A phenylalanine on a short helical stretch of a NUDIX hydrolase from Methanocella stands out in the site addressed here by a 90-residue minibinder. All structures and effects on binding are computed, so they are plausible estimates rather than measurements.

Target sequence: MADRFVVYCCGLVFDDGRLLIVKHKKSQWGNRWALPGGRLRPGERFQHCVETMVERETSCSVKAVRQITTSMSYHDSSILDRHAVLIFYLCKYMYGEPRAGDGIEAAIWADEELFTGLARDLDMPYQFIEAVSALCINATSFRELSFDFKKPESIFRGMILD

Starting binder: MDKQFELMLEYAEEDKELSKEEKEEIISLLKEFHEKVKKEISEETIKFGADAFDKILKIAKKHPNDFGARMIVAYLFFVVLYVIKKKKKQ

Computed backbone of the complex, before any changes:
Amino acid sequence: MADRFVVYCCGLVFDDGRLLIVKHKKSQWGNRWALPGGRLRPGERFQHCVETMVERETSCSVKAVRQITTSMSYHDSSILDRHAVLIFYLCKYMYGEPRAGDGIEAAIWADEELFTGLARDLDMPYQFIEAVSALCINATSFRELSFDFKKPESIFRGMILD
Amino acid sequence: MDKQFELMLEYAEEDKELSKEEKEEIISLLKEFHEKVKKEISEETIKFGADAFDKILKIAKKHPNDFGARMIVAYLFFVVLYVIKKKKKQ
């Protein structure tokens, strides 16, 4: 079954310049840091998957606002035994202090300093790198992409009809 | 922010898919942006960063399978956002 696809729904949850991330007890994506999220189940809607899995992994309540991009991660077949389709949802943080769920070693808000350290050590959540790169490659300019960390939906200002 | 610029420069210098000219352009833009950020965070600094991002993005789009180029773009996006946020705090 080496050529099966799985669908992972990942939450991009920002609050005040911080990104909600999890550290898995076991490596899944080349390192243990990841975006909160999980495997889409049959019949499950993307938004439900993101909201449910973010809450399960982090104890945070979030609202899935908009699908921002998709990506395919086949970065290292020795770590993934199949292709992964990554569905990324921009989420609005509602409430709840991060607390690690089953299979999770830590659930935390990563500020800019922690983020820089993870980047330097090549421990950046792989899904986050893929999400940001996909956003960037699909845009024509920085102005099109820029957003306020307090208002994560602003990254979609060209696609949001408000 | 010195570490983030060092990381982006490492990706550019170690890149195996960019042409010599593309690599030199990216490195030059990153170094100049870094120097401007160290001297003063102003509206002009932000505009330079955004313009540099746009130029580097155009280069990266020519190499869609280049992981290093995508990493530079991703980190630069957050660096420019950080500079904007820091300017607002002044």

That phenylalanine, target F142, lies against binder helices 3 and 4. Residues numbered above 100 belong to the target, all others to the binder. Each candidate is made from and compared with the template, the best design so far.

Candidate 1 carries L81E, replacing a helix 4 leucine that touches target F142, F147 and F149. Predicted binding is greatly improved, and this becomes the template. E81 still touches F142, hydrogen-bonds to S146 and forms a salt bridge with K150, gains that apparently outweigh the like charge of nearby E112.

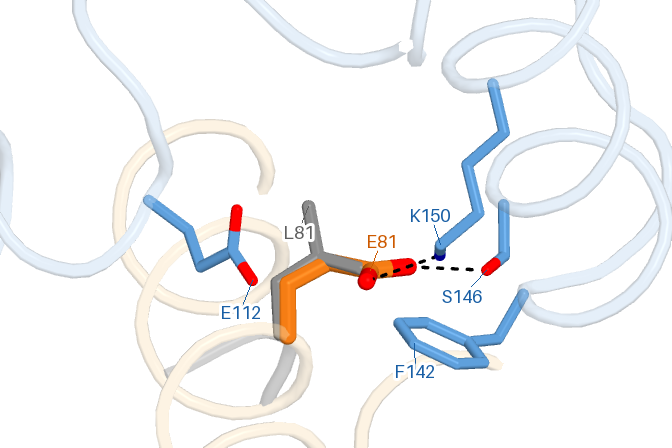
L81E near target E112, F142, S146 and K150 (blue), with the old side chain (gray) overlaid on the pose of the new (orange). These views use one predicted model apiece and draw its polar contacts as dashes; the text goes by what most predictions agree on, which may be fewer bonds.

Candidate 2, L7F+A74L, alters a helix 1 leucine against target L122 and a helix 4 alanine against S133. It is predicted to bind worse and is dropped. F7 only grazes R120, while L74 reaches F115 and V132. Either losing the L122 contact or adding bulk beneath helix 4 could be responsible.

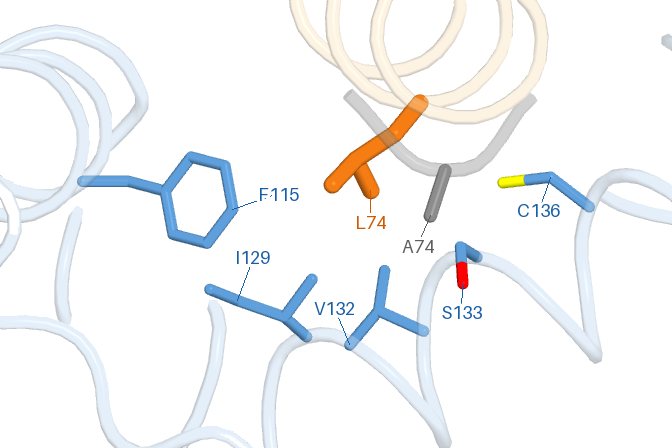
A74L with target F115, I129, V132, S133 and C136.

In candidate 3, D66S changes a loop aspartate with no persistent target contact. The modelled interaction gets much weaker, so the template stands. Serine also finds no partner, and F67, Y75 and K85 lose contacts along helix 4. The effect is presumably indirect, as local contacts do not explain it.

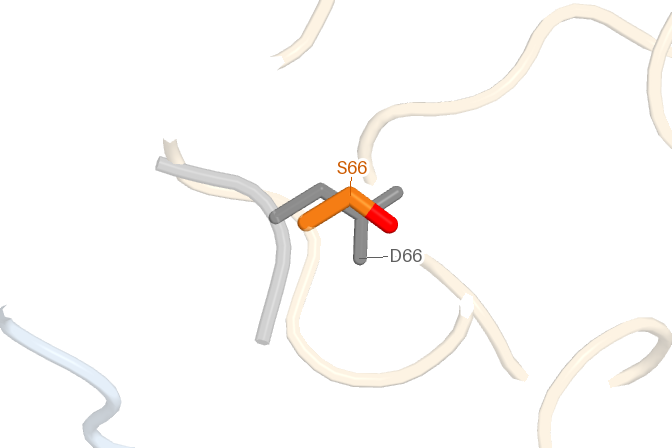
D66S, with the old binder overlaid on the new pose and no target residue close enough to draw.

Candidate 4 combines F78Y+V80D in helix 4, where F78 meets target E112, F115, V132 and F149, and V80 meets F142. Predicted binding is sharply reduced, and neither replacement is kept. The binder cannot be placed reliably, perhaps because a hydroxyl or a carboxylate is costly to bury against these mostly nonpolar partners.

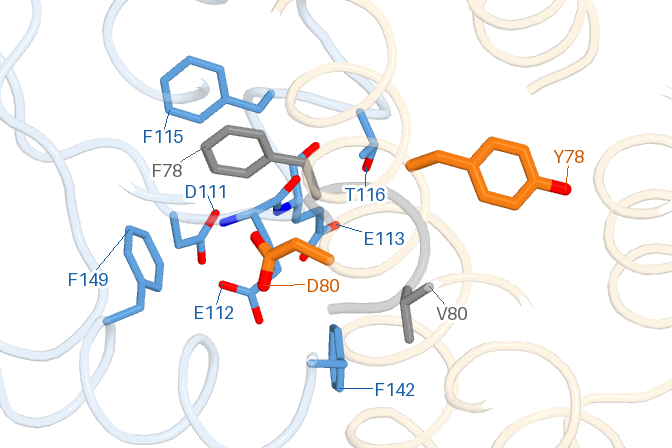
F78Y+V80D overlaid on the earlier pose, with target D111, E112, E113, F115, T116, F142 and F149.

Candidate 5, F53N+F78M, replaces the same F78 along with a helix 3 ring lying on target S141, F142 and L145. It is predicted to bind far worse and is set aside. The binder shifts, with N53 retaining only F142 and M78 touching M124 and F147. Lost aromatic packing is a likely cause, though the two effects cannot be separated.

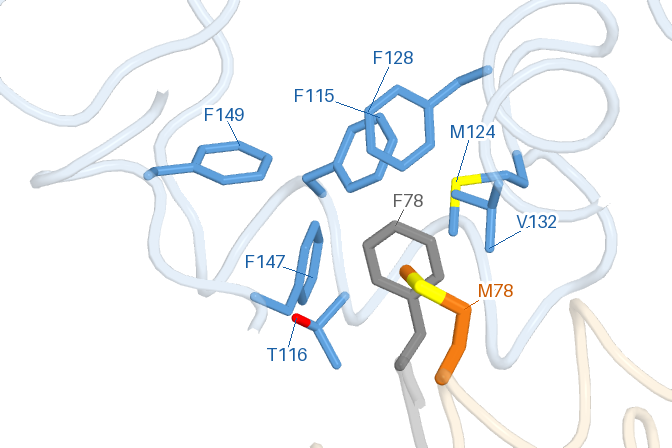
F78M with target F115, T116, M124, F128, V132, F147 and F149.

Candidate 6 introduces F67H+F77K in helix 4. F67 rests on target Y126 and E130, and F77 on C136, F142, L145, S146 and F149. The modelled interaction gets stronger, and both replacements enter the template. H67 hydrogen-bonds to E130, while K77 lies along C136, F142, L145 and F147 and hydrogen-bonds to the backbone of F142 and L145. Lysine plausibly suits this spot because its hydrocarbon stem packs while its amine reaches carbonyl oxygens, but either replacement may supply the gain.

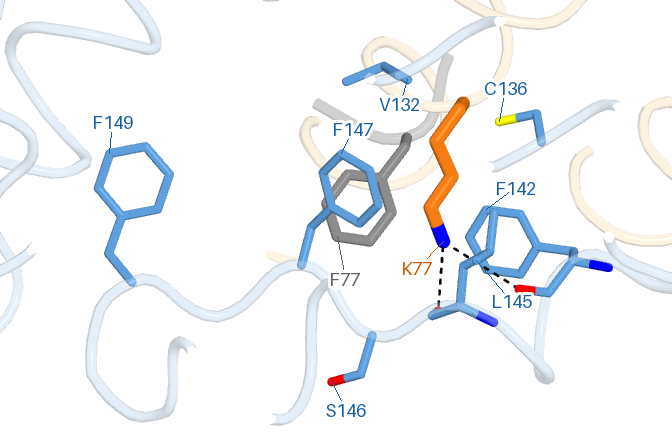
F77K with target V132, C136, F142, L145, S146, F147 and F149.

In candidate 7, V73I enlarges a helix 4 valine that touches target C136. Predicted binding is greatly reduced, and valine stays. No dependable arrangement of the complex emerges, suggesting that there is little room for even one more carbon.

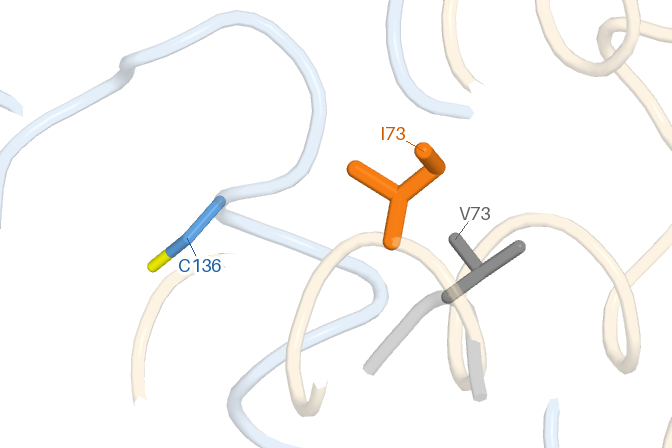
V73I with target C136.

Candidate 8 carries D54Q in helix 3, where aspartate touches target S141 and hydrogen-bonds to the F142 backbone. The modelled interaction gets far weaker, leaving the template as it is. The binder's placement becomes uncertain. In this background, it may depend on a negative charge in this part of helix 3.

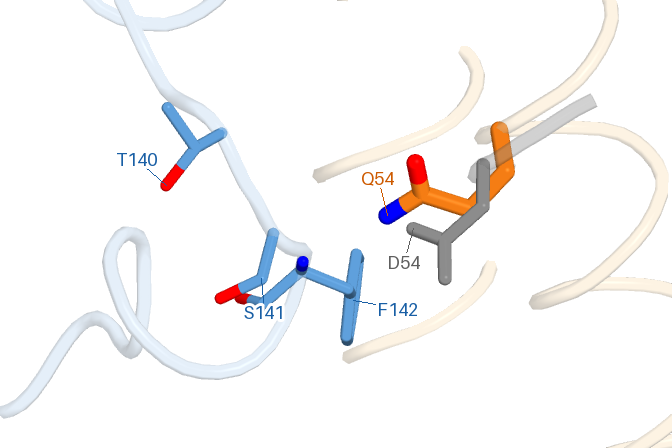
D54Q with target T140, S141 and F142.

Candidate 9, V80T, changes the valine beside target F142. It is predicted to bind much worse and is discarded. Threonine still touches F142, while Y75 loses I129 and K85 gains E112. Because the two side chains are similar in shape, a hydroxyl against the aromatic ring is the probable liability.

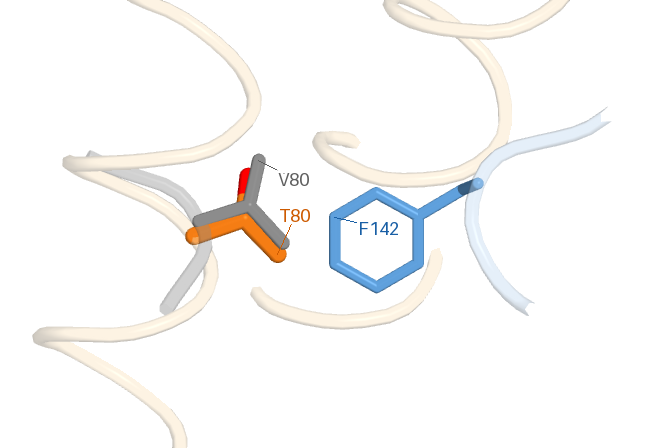
V80T with target F142.

In candidate 10, F78L replaces a ring that now contacts target M124, F128, I129, V132 and F147. Predicted binding is improved, and leucine is carried forward. L78 touches M124 and F147. The shrinking contact does not itself explain the gain, although a smaller nonpolar group may let helix 4 settle more comfortably.

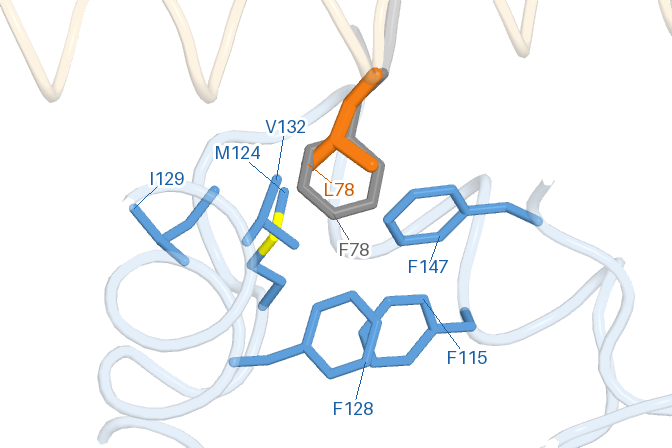
F78L with target F115, M124, F128, I129, V132 and F147.

Candidate 11 combines A50E+D54Q in helix 3, where A50 touches target F142 and D54 engages S141 and the F142 backbone. It is predicted to bind better and becomes the template. E50 keeps F142 and adds a salt bridge with R143, while Q54 preserves the contacts of aspartate. Given candidate 8, E50 may supply the charge that position 54 gives up, although the template has also acquired L78 since then.

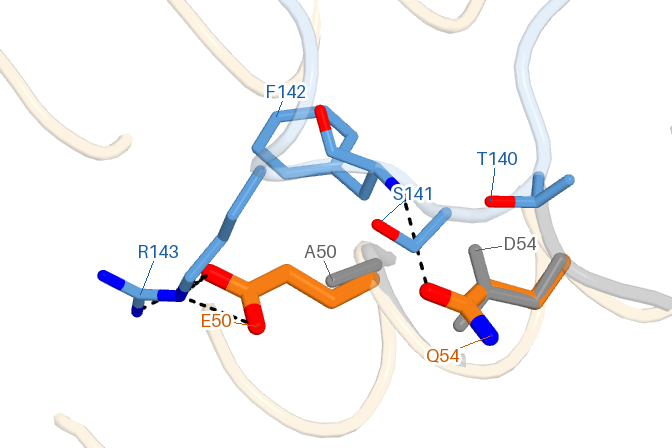
A50E+D54Q with target T140, S141, F142 and R143.

Candidate 12, M1F+E50D, alters the terminal methionine, which brushes target R120, and the glutamate engaging F142 and R143. Predicted binding is strongly reduced, and neither replacement is retained. F1 remains marginal, D50 has no steady partner, and Q54 loses its hold on S141 and F142. Aspartate is probably too short to reach R143, though a contribution from F1 cannot be excluded.

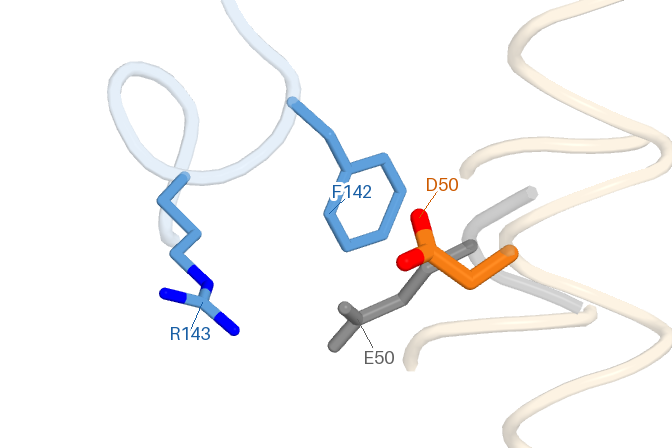
E50D with target F142 and R143.

Candidate 13 introduces M71K+L78F in helix 4, where M71 covers target I129 and L78 now meets M124, V132 and F147. The modelled interaction gets much weaker, so the template holds. K71 only skims I129 and E130, F78 turns to F115, T116 and F128, and H67 loses its hydrogen bond. Restoring the ring probably undoes the earlier gain, and lysine may cover I129 poorly.

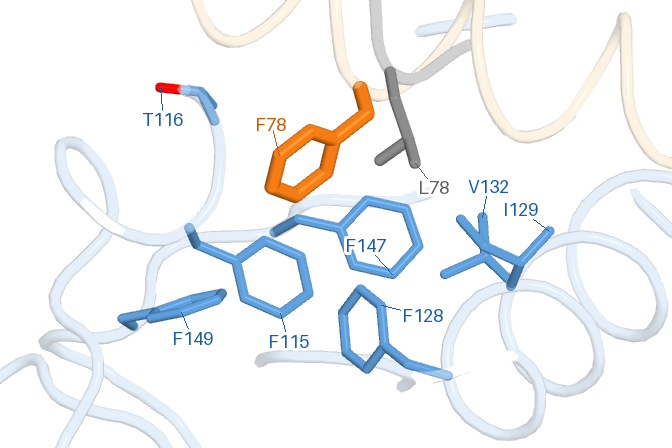
L78F with target F115, T116, F128, I129, V132, F147 and F149.

In candidate 14, A74P+K77E replaces an alanine nestled against target I129, V132 and S133, and the lysine bonded to the backbone of F142 and L145. It is predicted to bind far worse and is not kept. No reliable complex is obtained. Proline may distort helix 4, and glutamate cannot donate the hydrogen bonds that lysine does.

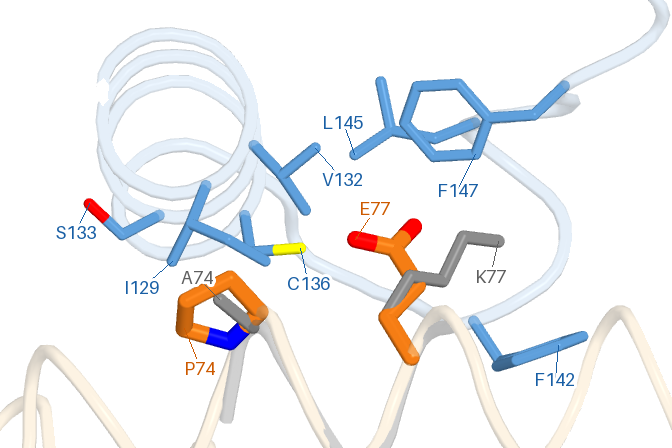
A74P+K77E overlaid on the earlier pose, with target I129, V132, S133, C136, F142, L145 and F147.

Candidate 15, A60M, lengthens a helix 3 alanine that scarcely reaches target I137. Predicted binding is reduced, and alanine stays. M60 settles on I137, but L57 and K61 lose that residue and M71 loses I129. Despite new contacts for L57 and Y75, methionine seems mainly to displace useful neighbours.

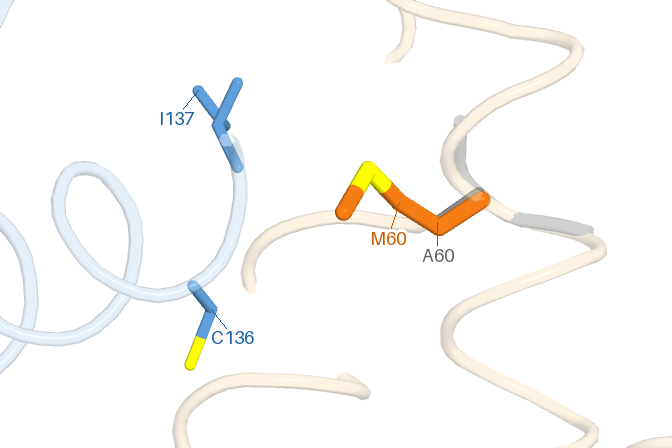
A60M with target C136 and I137.

The best design overall is candidate 11, which carries A50E+D54Q+F67H+F77K+F78L+L81E and is predicted to bind far better than the starting binder.

Final binder: MDKQFELMLEYAEEDKELSKEEKEEIISLLKEFHEKVKKEISEETIKFGEDAFQKILKIAKKHPNDHGARMIVAYLKLVVEYVIKKKKKQ

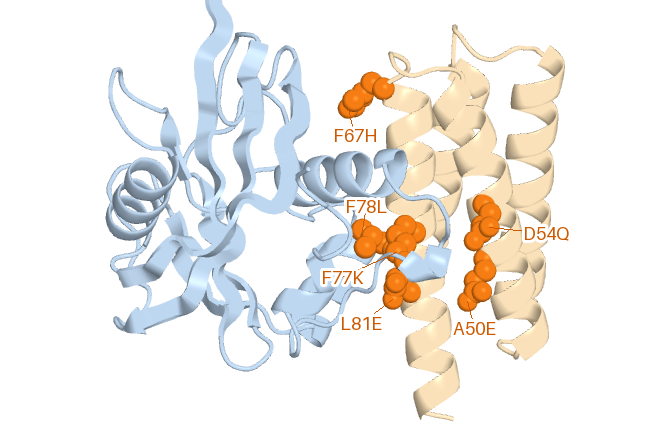
The whole final complex, with the target pale blue, the binder pale orange and side chains that differ from the start as orange spheres.

The predictions favor a binder that surrounds target F142 with nonpolar F53, V80 and I84, and meets the surface around I129, V132 and C136 with modestly sized M71, V73, A74 and L78. L57 and K61 cover target I137. Polar side chains are favored where they reach a partner: E50 at target R143, H67 at E130, K77 at the backbone of F142 and L145, and Q54, when accompanied by E50, at the F142 backbone. Glutamate is preferred to leucine at position 81, although its initial polar contacts do not persist in the final model. The predictions disfavor extra bulk at positions 60 and 73, polarity at 80, phenylalanine in place of leucine at 78, and serine in place of D66. Paired replacements also argue, less directly, against shortening E50 or replacing A74 with leucine or proline.